Student: The target is a DUF551 domain-containing protein from Eikenella: MTPERIEQERESFEAWISNPAPPVPIDPCQKQKDGRYAYDHIEFAWRAWQARATQSEWISVEDRPPEKEGYYLTCAIGCAVRNCQFDGTYFSYQQYDEEEWEFVEVIWFPDYWLSIPLPPTTNPAA

The starting binder is a nanobody, numbered sequentially along its chain: QVQLVESGGGLVQPGRSLRLSCAASGYPIDRARMAWYRQAPGKQRELVASIKSNGRTKYADSVKGRFTISRDNGKNTVYLQMNSLKPEDTAVYYCNVEYEDYWGQGTQVTVSS

Tutor: All structures and outcomes here are model predictions, untested by experiment.

Student: The first variant changes binder Tyr27 to Trp, Arg31 to Gln and Tyr99 to Phe. Would I regret ordering it?

Tutor: Probably; predicted binding gets worse. Neither the starting design nor this variant has a reliable placement on the target, so no contacts explain why.

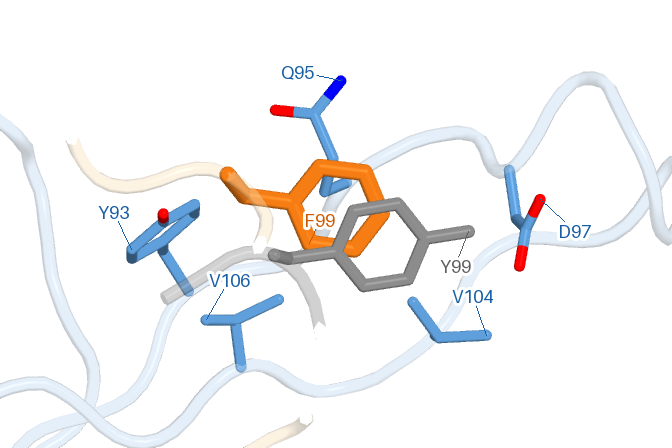
Binder Tyr99 to Phe is shown near target Tyr93, Gln95 and Val106, with the old side chain gray, the new one orange and target residues blue. Dashes in these pictures mark polar contacts in a single prediction; the text follows the consensus of the predictions, so the two can differ.

Student: Is binder Tyr27 to Gly, in CDR1, better, worse or the same as the parent sequence?

Tutor: Worse, by prediction. Glycine removes the ring and may loosen the loop, but the pose is too uncertain to support an explanation.

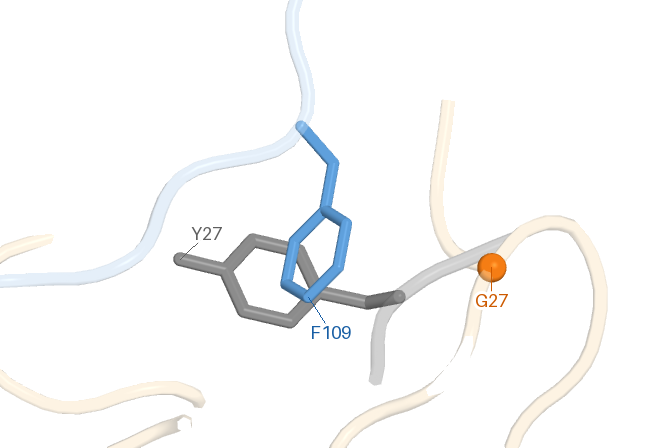
Tyr27 to Gly appears near target Phe109, with the old binder laid onto the new pose.

Student: Assume binder Tyr27 to Leu, Pro28 to Leu and Tyr99 to Glu are introduced. Is binding predicted to drop?

Tutor: Yes, it is predicted to drop. Docking remains uncertain, and no single mutation can be blamed.

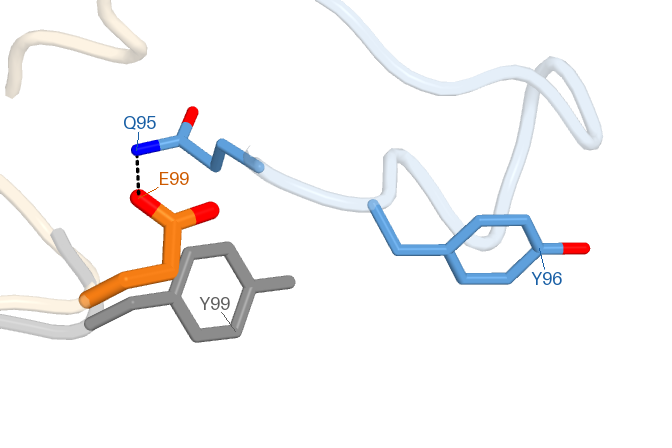
Tyr99 to Glu appears near target Gln95 and Tyr96, with the old binder laid onto the new pose.

Student: Is complex formation favoured or disfavoured by binder Glu100 to Asp, in CDR3?

Tutor: Neither; predicted binding is about level. The side chain shortens but keeps its charge, still without a dependable pose. Glu100 stays.

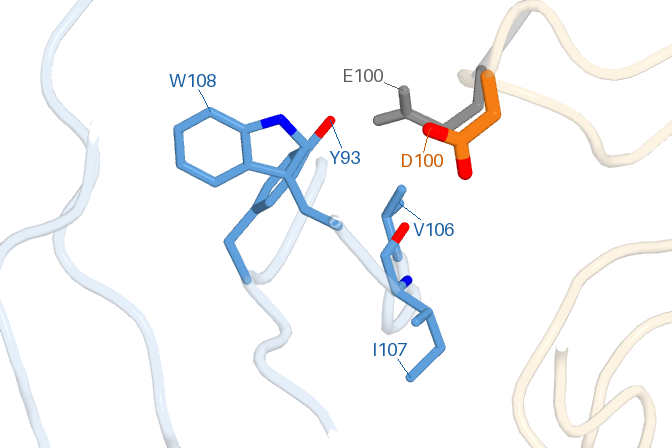
Glu100 to Asp is shown with target Tyr93, Val106, Ile107 and Trp108.

Student: Tell me whether Arg31 to Asn, Tyr99 to Asn and Glu100 to Ser leave the binder better or worse off.

Tutor: Worse, in predicted binding. All three become smaller, neutral and polar, but there are no trustworthy contacts to interpret.

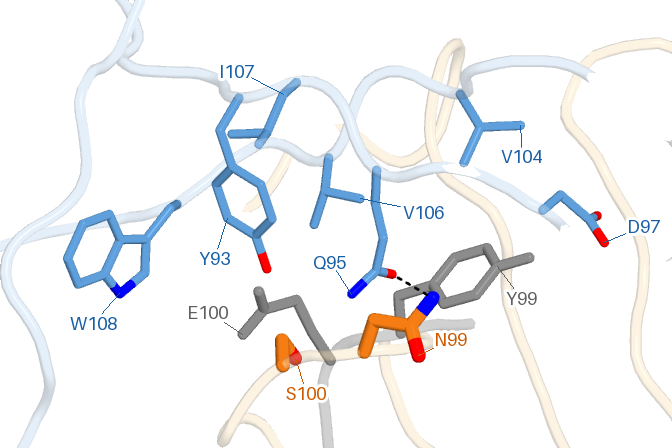
Tyr99 to Asn and Glu100 to Ser are shown with target Tyr93, Gln95, Val106 and Trp108.

Student: Would I regret ordering binder Thr57 to Ile and Lys58 to Tyr in CDR2, with Glu98 to Asn in CDR3?

Tutor: Not really; predicted binding is about unchanged. Ile57 and Tyr58 make no consistent contact, and Asn98 only grazes target Glu105, Val106 and Ile107. The starting design remains the parent sequence.

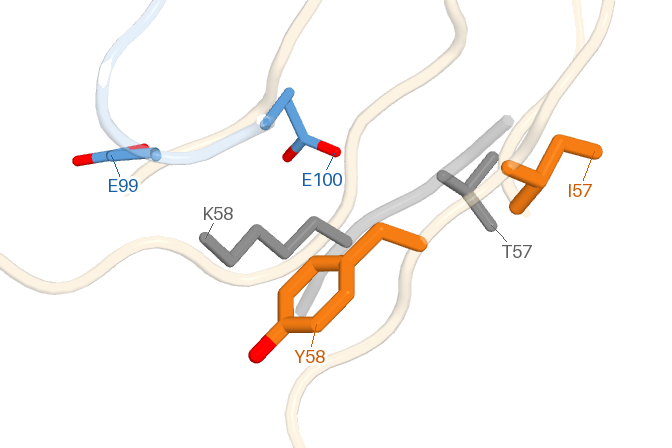
Lys58 to Tyr and Thr57 to Ile are shown with target Glu99 and Glu100.

Student: How does a variant with binder Tyr27 to Trp, Glu98 to Asn and Tyr99 to Trp compare with the parent sequence?

Tutor: It is predicted to bind better, and becomes the parent sequence. Trp27 rests against target Trp108 and Phe109, and Asn98 against target Val106. Trp99 lies on target Gln95, Asp97 and Val104 and hydrogen-bonds to target Glu98.

The large indole rings probably bury more surface, and dropping a negative charge may suit this acidic target. Trp27 and Asn98 each appear in earlier variants without a gain, so the credit belongs to the combination.

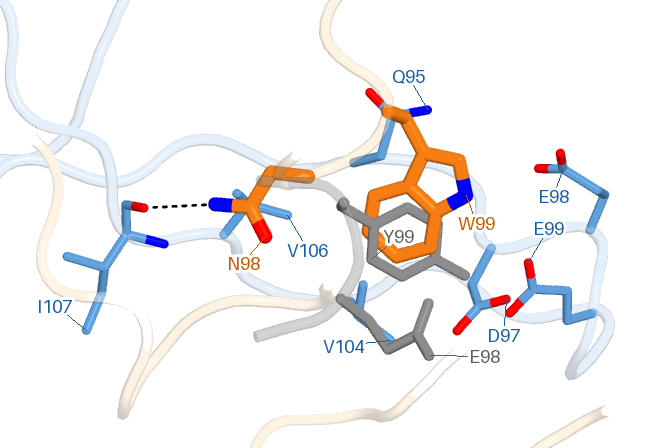
Tyr99 to Trp and Glu98 to Asn are shown with target Gln95, Asp97, Glu98, Val104 and Val106.

Student: Binder Arg31 now touches target Tyr90, Thr57 has no steady partner, and Lys58 leans on target Glu99 and hydrogen-bonds to its backbone. With Arg31 to Lys, Thr57 to Ile and Lys58 to Arg, is binding predicted to drop?

Tutor: No, it is predicted to rise, and all three carry forward. Lys31 still meets target Tyr90, Ile57 has no lasting contact, and Arg58 forms a salt bridge with target Glu100. That charge pair is a plausible reason, though it isn't isolated.

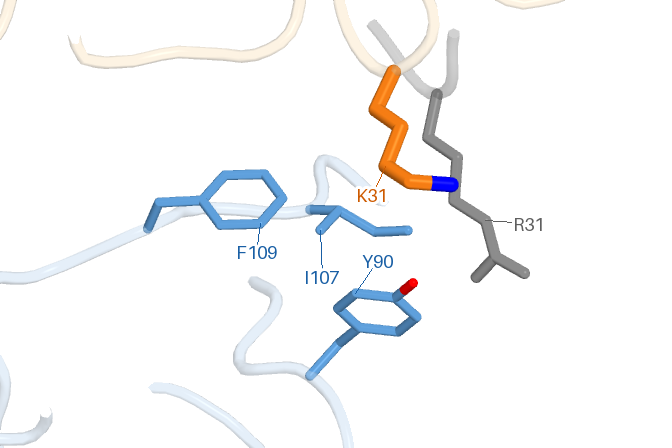
Arg31 to Lys is shown with target Tyr90, Ile107 and Phe109.

Student: Binder Ala32, in CDR1, makes no stable target contact. Does Ala32 to Val favour or disfavour the complex?

Tutor: It strongly favours it in the prediction, and joins the parent sequence. Val32 presses against target Phe109. Binder Trp27 gains a hydrogen bond to that residue's backbone, and binder Glu100 gains packing against target Cys79 and Trp108. Meanwhile, binder Lys31 leaves target Tyr90 and binder Trp99 leaves target Val104. Valine's extra methyl groups likely fill a gap beside the phenyl ring and settle the neighbouring loops.

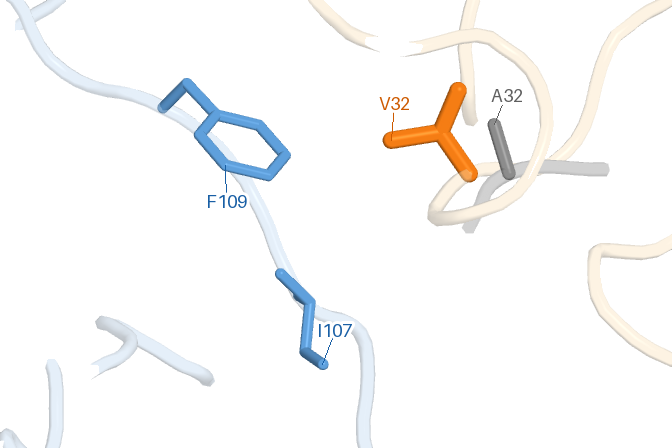
Ala32 to Val is shown with target Ile107 and Phe109.

Student: Binder Trp27 contacts target Trp108 and Phe109 and has that backbone hydrogen bond. Does Trp27 to Tyr leave binding better or worse?

Tutor: Worse, as modelled, so Trp27 stays. Tyr27 keeps only the packing against target Phe109. Binder Trp99 regains target Val104, but binder Gln1, Val32 and Glu100 lose target Ile77, Phe109 and Cys79, respectively. The smaller ring apparently cannot span both aromatic residues or replace the hydrogen bond.

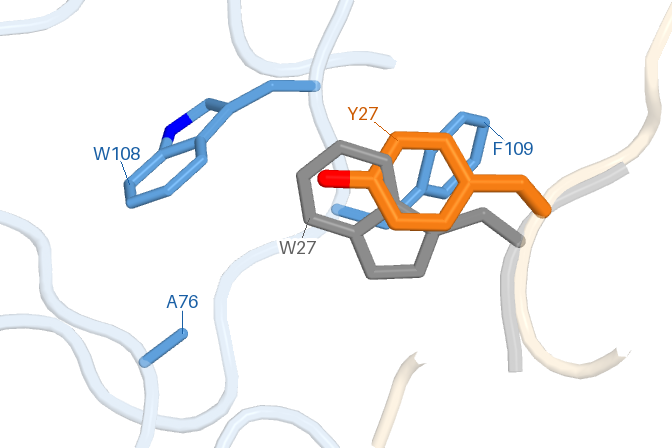
Trp27 to Tyr is shown with target Ala76, Trp108 and Phe109.

Student: Binder Glu100 sits against target Cys79 and Trp108, forms a salt bridge with target Arg82 and hydrogen-bonds to target Tyr93. Would I regret ordering Glu100 to Met?

Tutor: Probably; predicted binding gets far worse. Met100 retains only target Cys79. Binder Trp99 also loses target Val106, and binder Tyr102 loses target Gly78 and Cys79. Methionine has similar reach but no charge, which suggests that the carboxylate anchors CDR3.

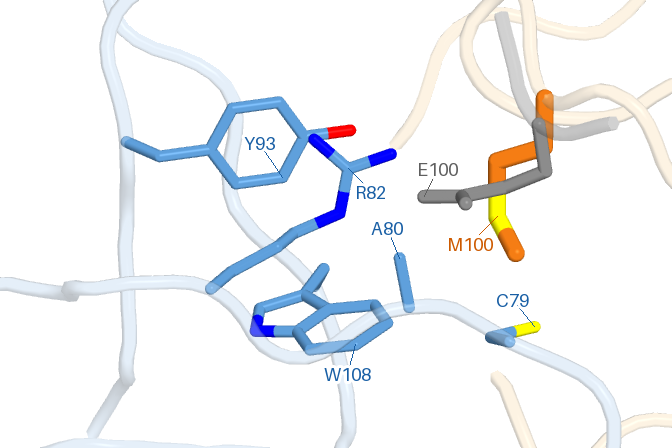
Glu100 to Met is shown with target Cys79, Arg82, Tyr93 and Trp108.

Student: In the parent sequence, Lys31 touches target Phe109, Arg58 pairs with target Glu100, and the binder's own Glu100 pairs with target Arg82. Is Lys31 to Arg, Arg58 to Lys and Glu100 to Asp better, worse or the same?

Tutor: Far worse in predicted binding, with no reliable pose left. Every charge is preserved, so length and shape probably matter. Aspartate may fall short of glutamate's partners, a cost it might not pay in the poorly docked starting design, but the two reversions could also contribute.

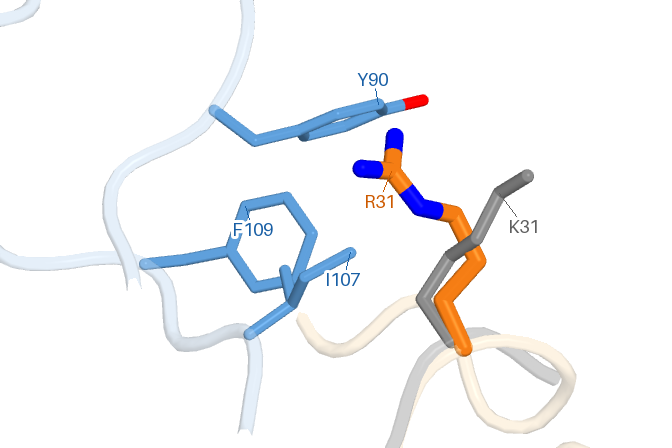
Lys31 to Arg appears near target Tyr90, Ile107 and Phe109, with the variant laid onto the earlier design's pose.

Student: Assume binder Trp27 to Tyr, Arg58 to Tyr and Glu100 to Ser, replacing partners of target Trp108, Phe109, Glu100 and Arg82. Is binding predicted to drop?

Tutor: Yes, it is predicted to drop sharply. Tyr27 touches only target Phe109, Tyr58 rests on target Glu99, and Ser100 merely brushes target Arg82 and Trp108. New contacts from binder Val97, Asn98 and Trp99 seemingly cannot offset the lost salt bridges and smaller ring at 27.

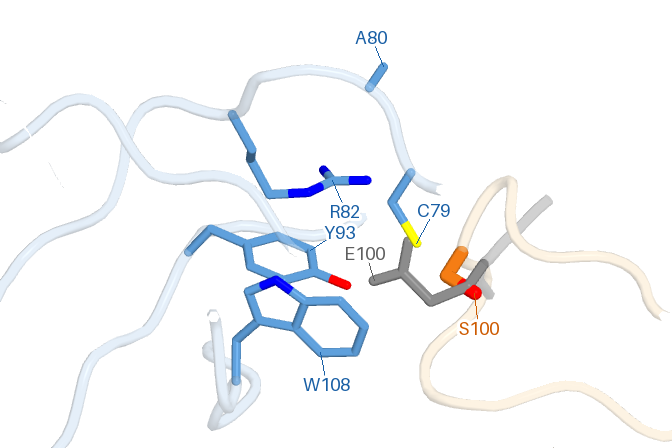
Glu100 to Ser is shown with target Cys79, Arg82, Tyr93 and Trp108.

Student: Binder Asn98 contacts target Val106 and hydrogen-bonds to the backbone of target Ile107, while binder Trp27 and Glu100 both meet target Trp108. Is the complex favoured by Trp27 to Phe, Asn98 to Trp and Glu100 to Gln?

Tutor: It is predicted to be strongly disfavoured. Phe27 keeps only target Phe109, and Trp98 scarcely reaches target Glu99. Gln100 touches target Trp108 and bonds to the backbone of target Ile107, but makes no salt bridge. Binder Gln1 and Lys31 also lose contacts. The missing charge may matter, as with methionine, though the mutations' effects cannot be separated.

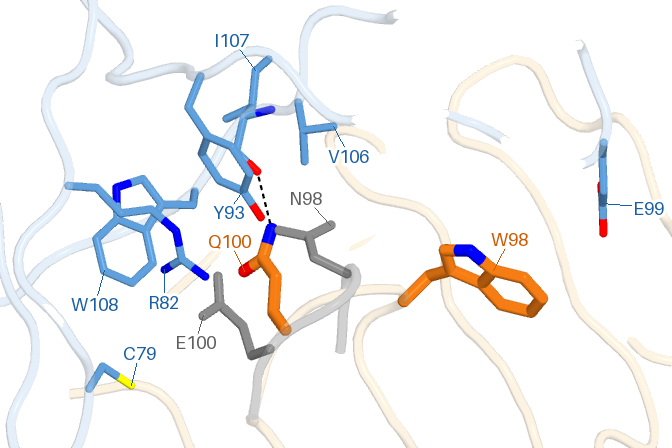
Glu100 to Gln and Asn98 to Trp are shown with target Arg82, Glu99, Ile107 and Trp108.

Student: Binder Arg56 lies against target Glu100 in a salt bridge. Do Arg56 to Asn, Asn98 to Thr and Glu100 to Tyr, which also replace partners of target Ile107 and Arg82, leave binding better or worse?

Tutor: Far worse, by prediction, and the binder's placement becomes uncertain. Removing charge pairs from both CDR2 and CDR3 is a possible cause.

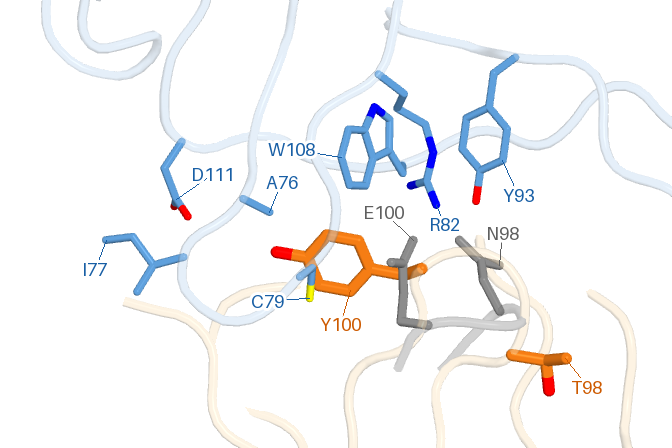
Glu100 to Tyr and Asn98 to Thr appear near target Cys79, Arg82, Tyr93 and Trp108, with the variant laid onto the earlier design's pose.

Student: Binder Pro28 touches target Phe109, Ser50 hydrogen-bonds to target Glu99, and Arg56 pairs with target Glu100. Would I regret Pro28 to Ala, Ser50 to Thr and Arg56 to Gln?

Tutor: Probably; expected binding gets far worse. Ala28 still meets target Phe109, but Thr50 hardly reaches target Glu99, and Gln56 offers target Glu100 only a hydrogen bond. Binder Leu47 and Lys52 lose target Glu99, and binder Trp99 loses target Val106. A disrupted fit around the acidic loop is the likely cause.

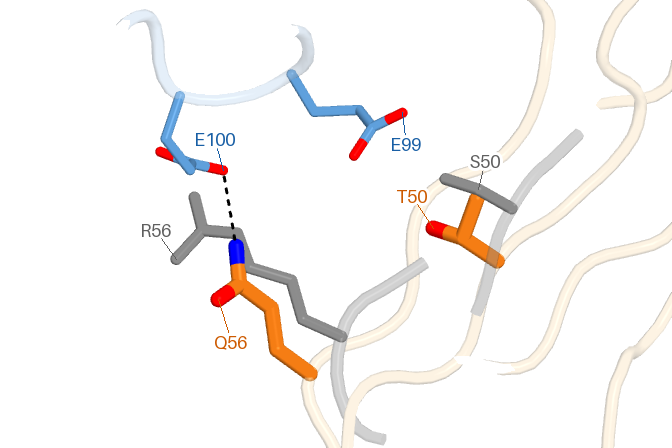
Arg56 to Gln and Ser50 to Thr are shown with target Glu99 and Glu100.

Student: Which design is best overall?

Tutor: The one carrying Tyr27 to Trp, Arg31 to Lys, Ala32 to Val, Thr57 to Ile, Lys58 to Arg, Glu98 to Asn and Tyr99 to Trp. It has a confidently modelled interface and is predicted to bind far better than the start: QVQLVESGGGLVQPGRSLRLSCAASGWPIDKVRMAWYRQAPGKQRELVASIKSNGRIRYADSVKGRFTISRDNGKNTVYLQMNSLKPEDTAVYYCNVNWEDYWGQGTQVTVSS

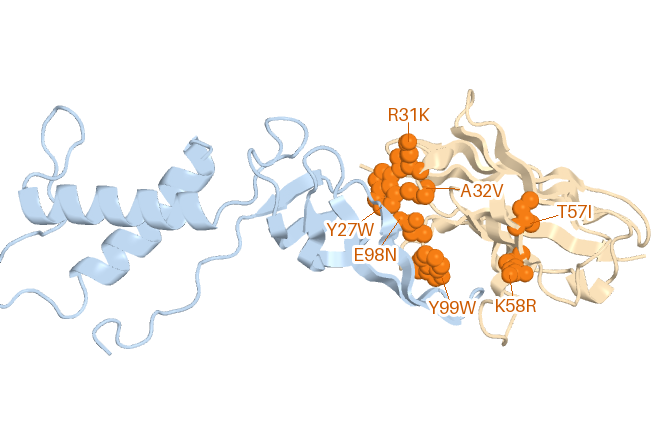
The whole complex shows the target in pale blue and the binder in pale orange, with side chains that differ from the start as orange spheres.

Student: What does this target want from a binder?

Tutor: The predictions favour a hydrophobic CDR1 around target Trp108 and Phe109. Single mutations support binder Trp27 and Val32, with Pro28 and Lys31 packing alongside.

In CDR3, they favour glutamate at 100, reaching target Arg82 and Tyr93. Binder Asn98 bonds to the target backbone and Trp99 covers the strand surface, though neither is varied alone. Binder Gln1 and Tyr102 add contacts along target Ile77 to Cys79.

Facing target Asp97, Glu99 and Glu100, they favour positive side chains, namely binder Arg33, Lys52, Arg56 and Arg58, plus a hydrogen bond from Ser50. That advice rests on contacts and grouped mutations.

They argue against shrinking Trp27, neutralising binder Glu100, stripping positive charge from CDR2, or assuming that charge-preserving swaps are harmless.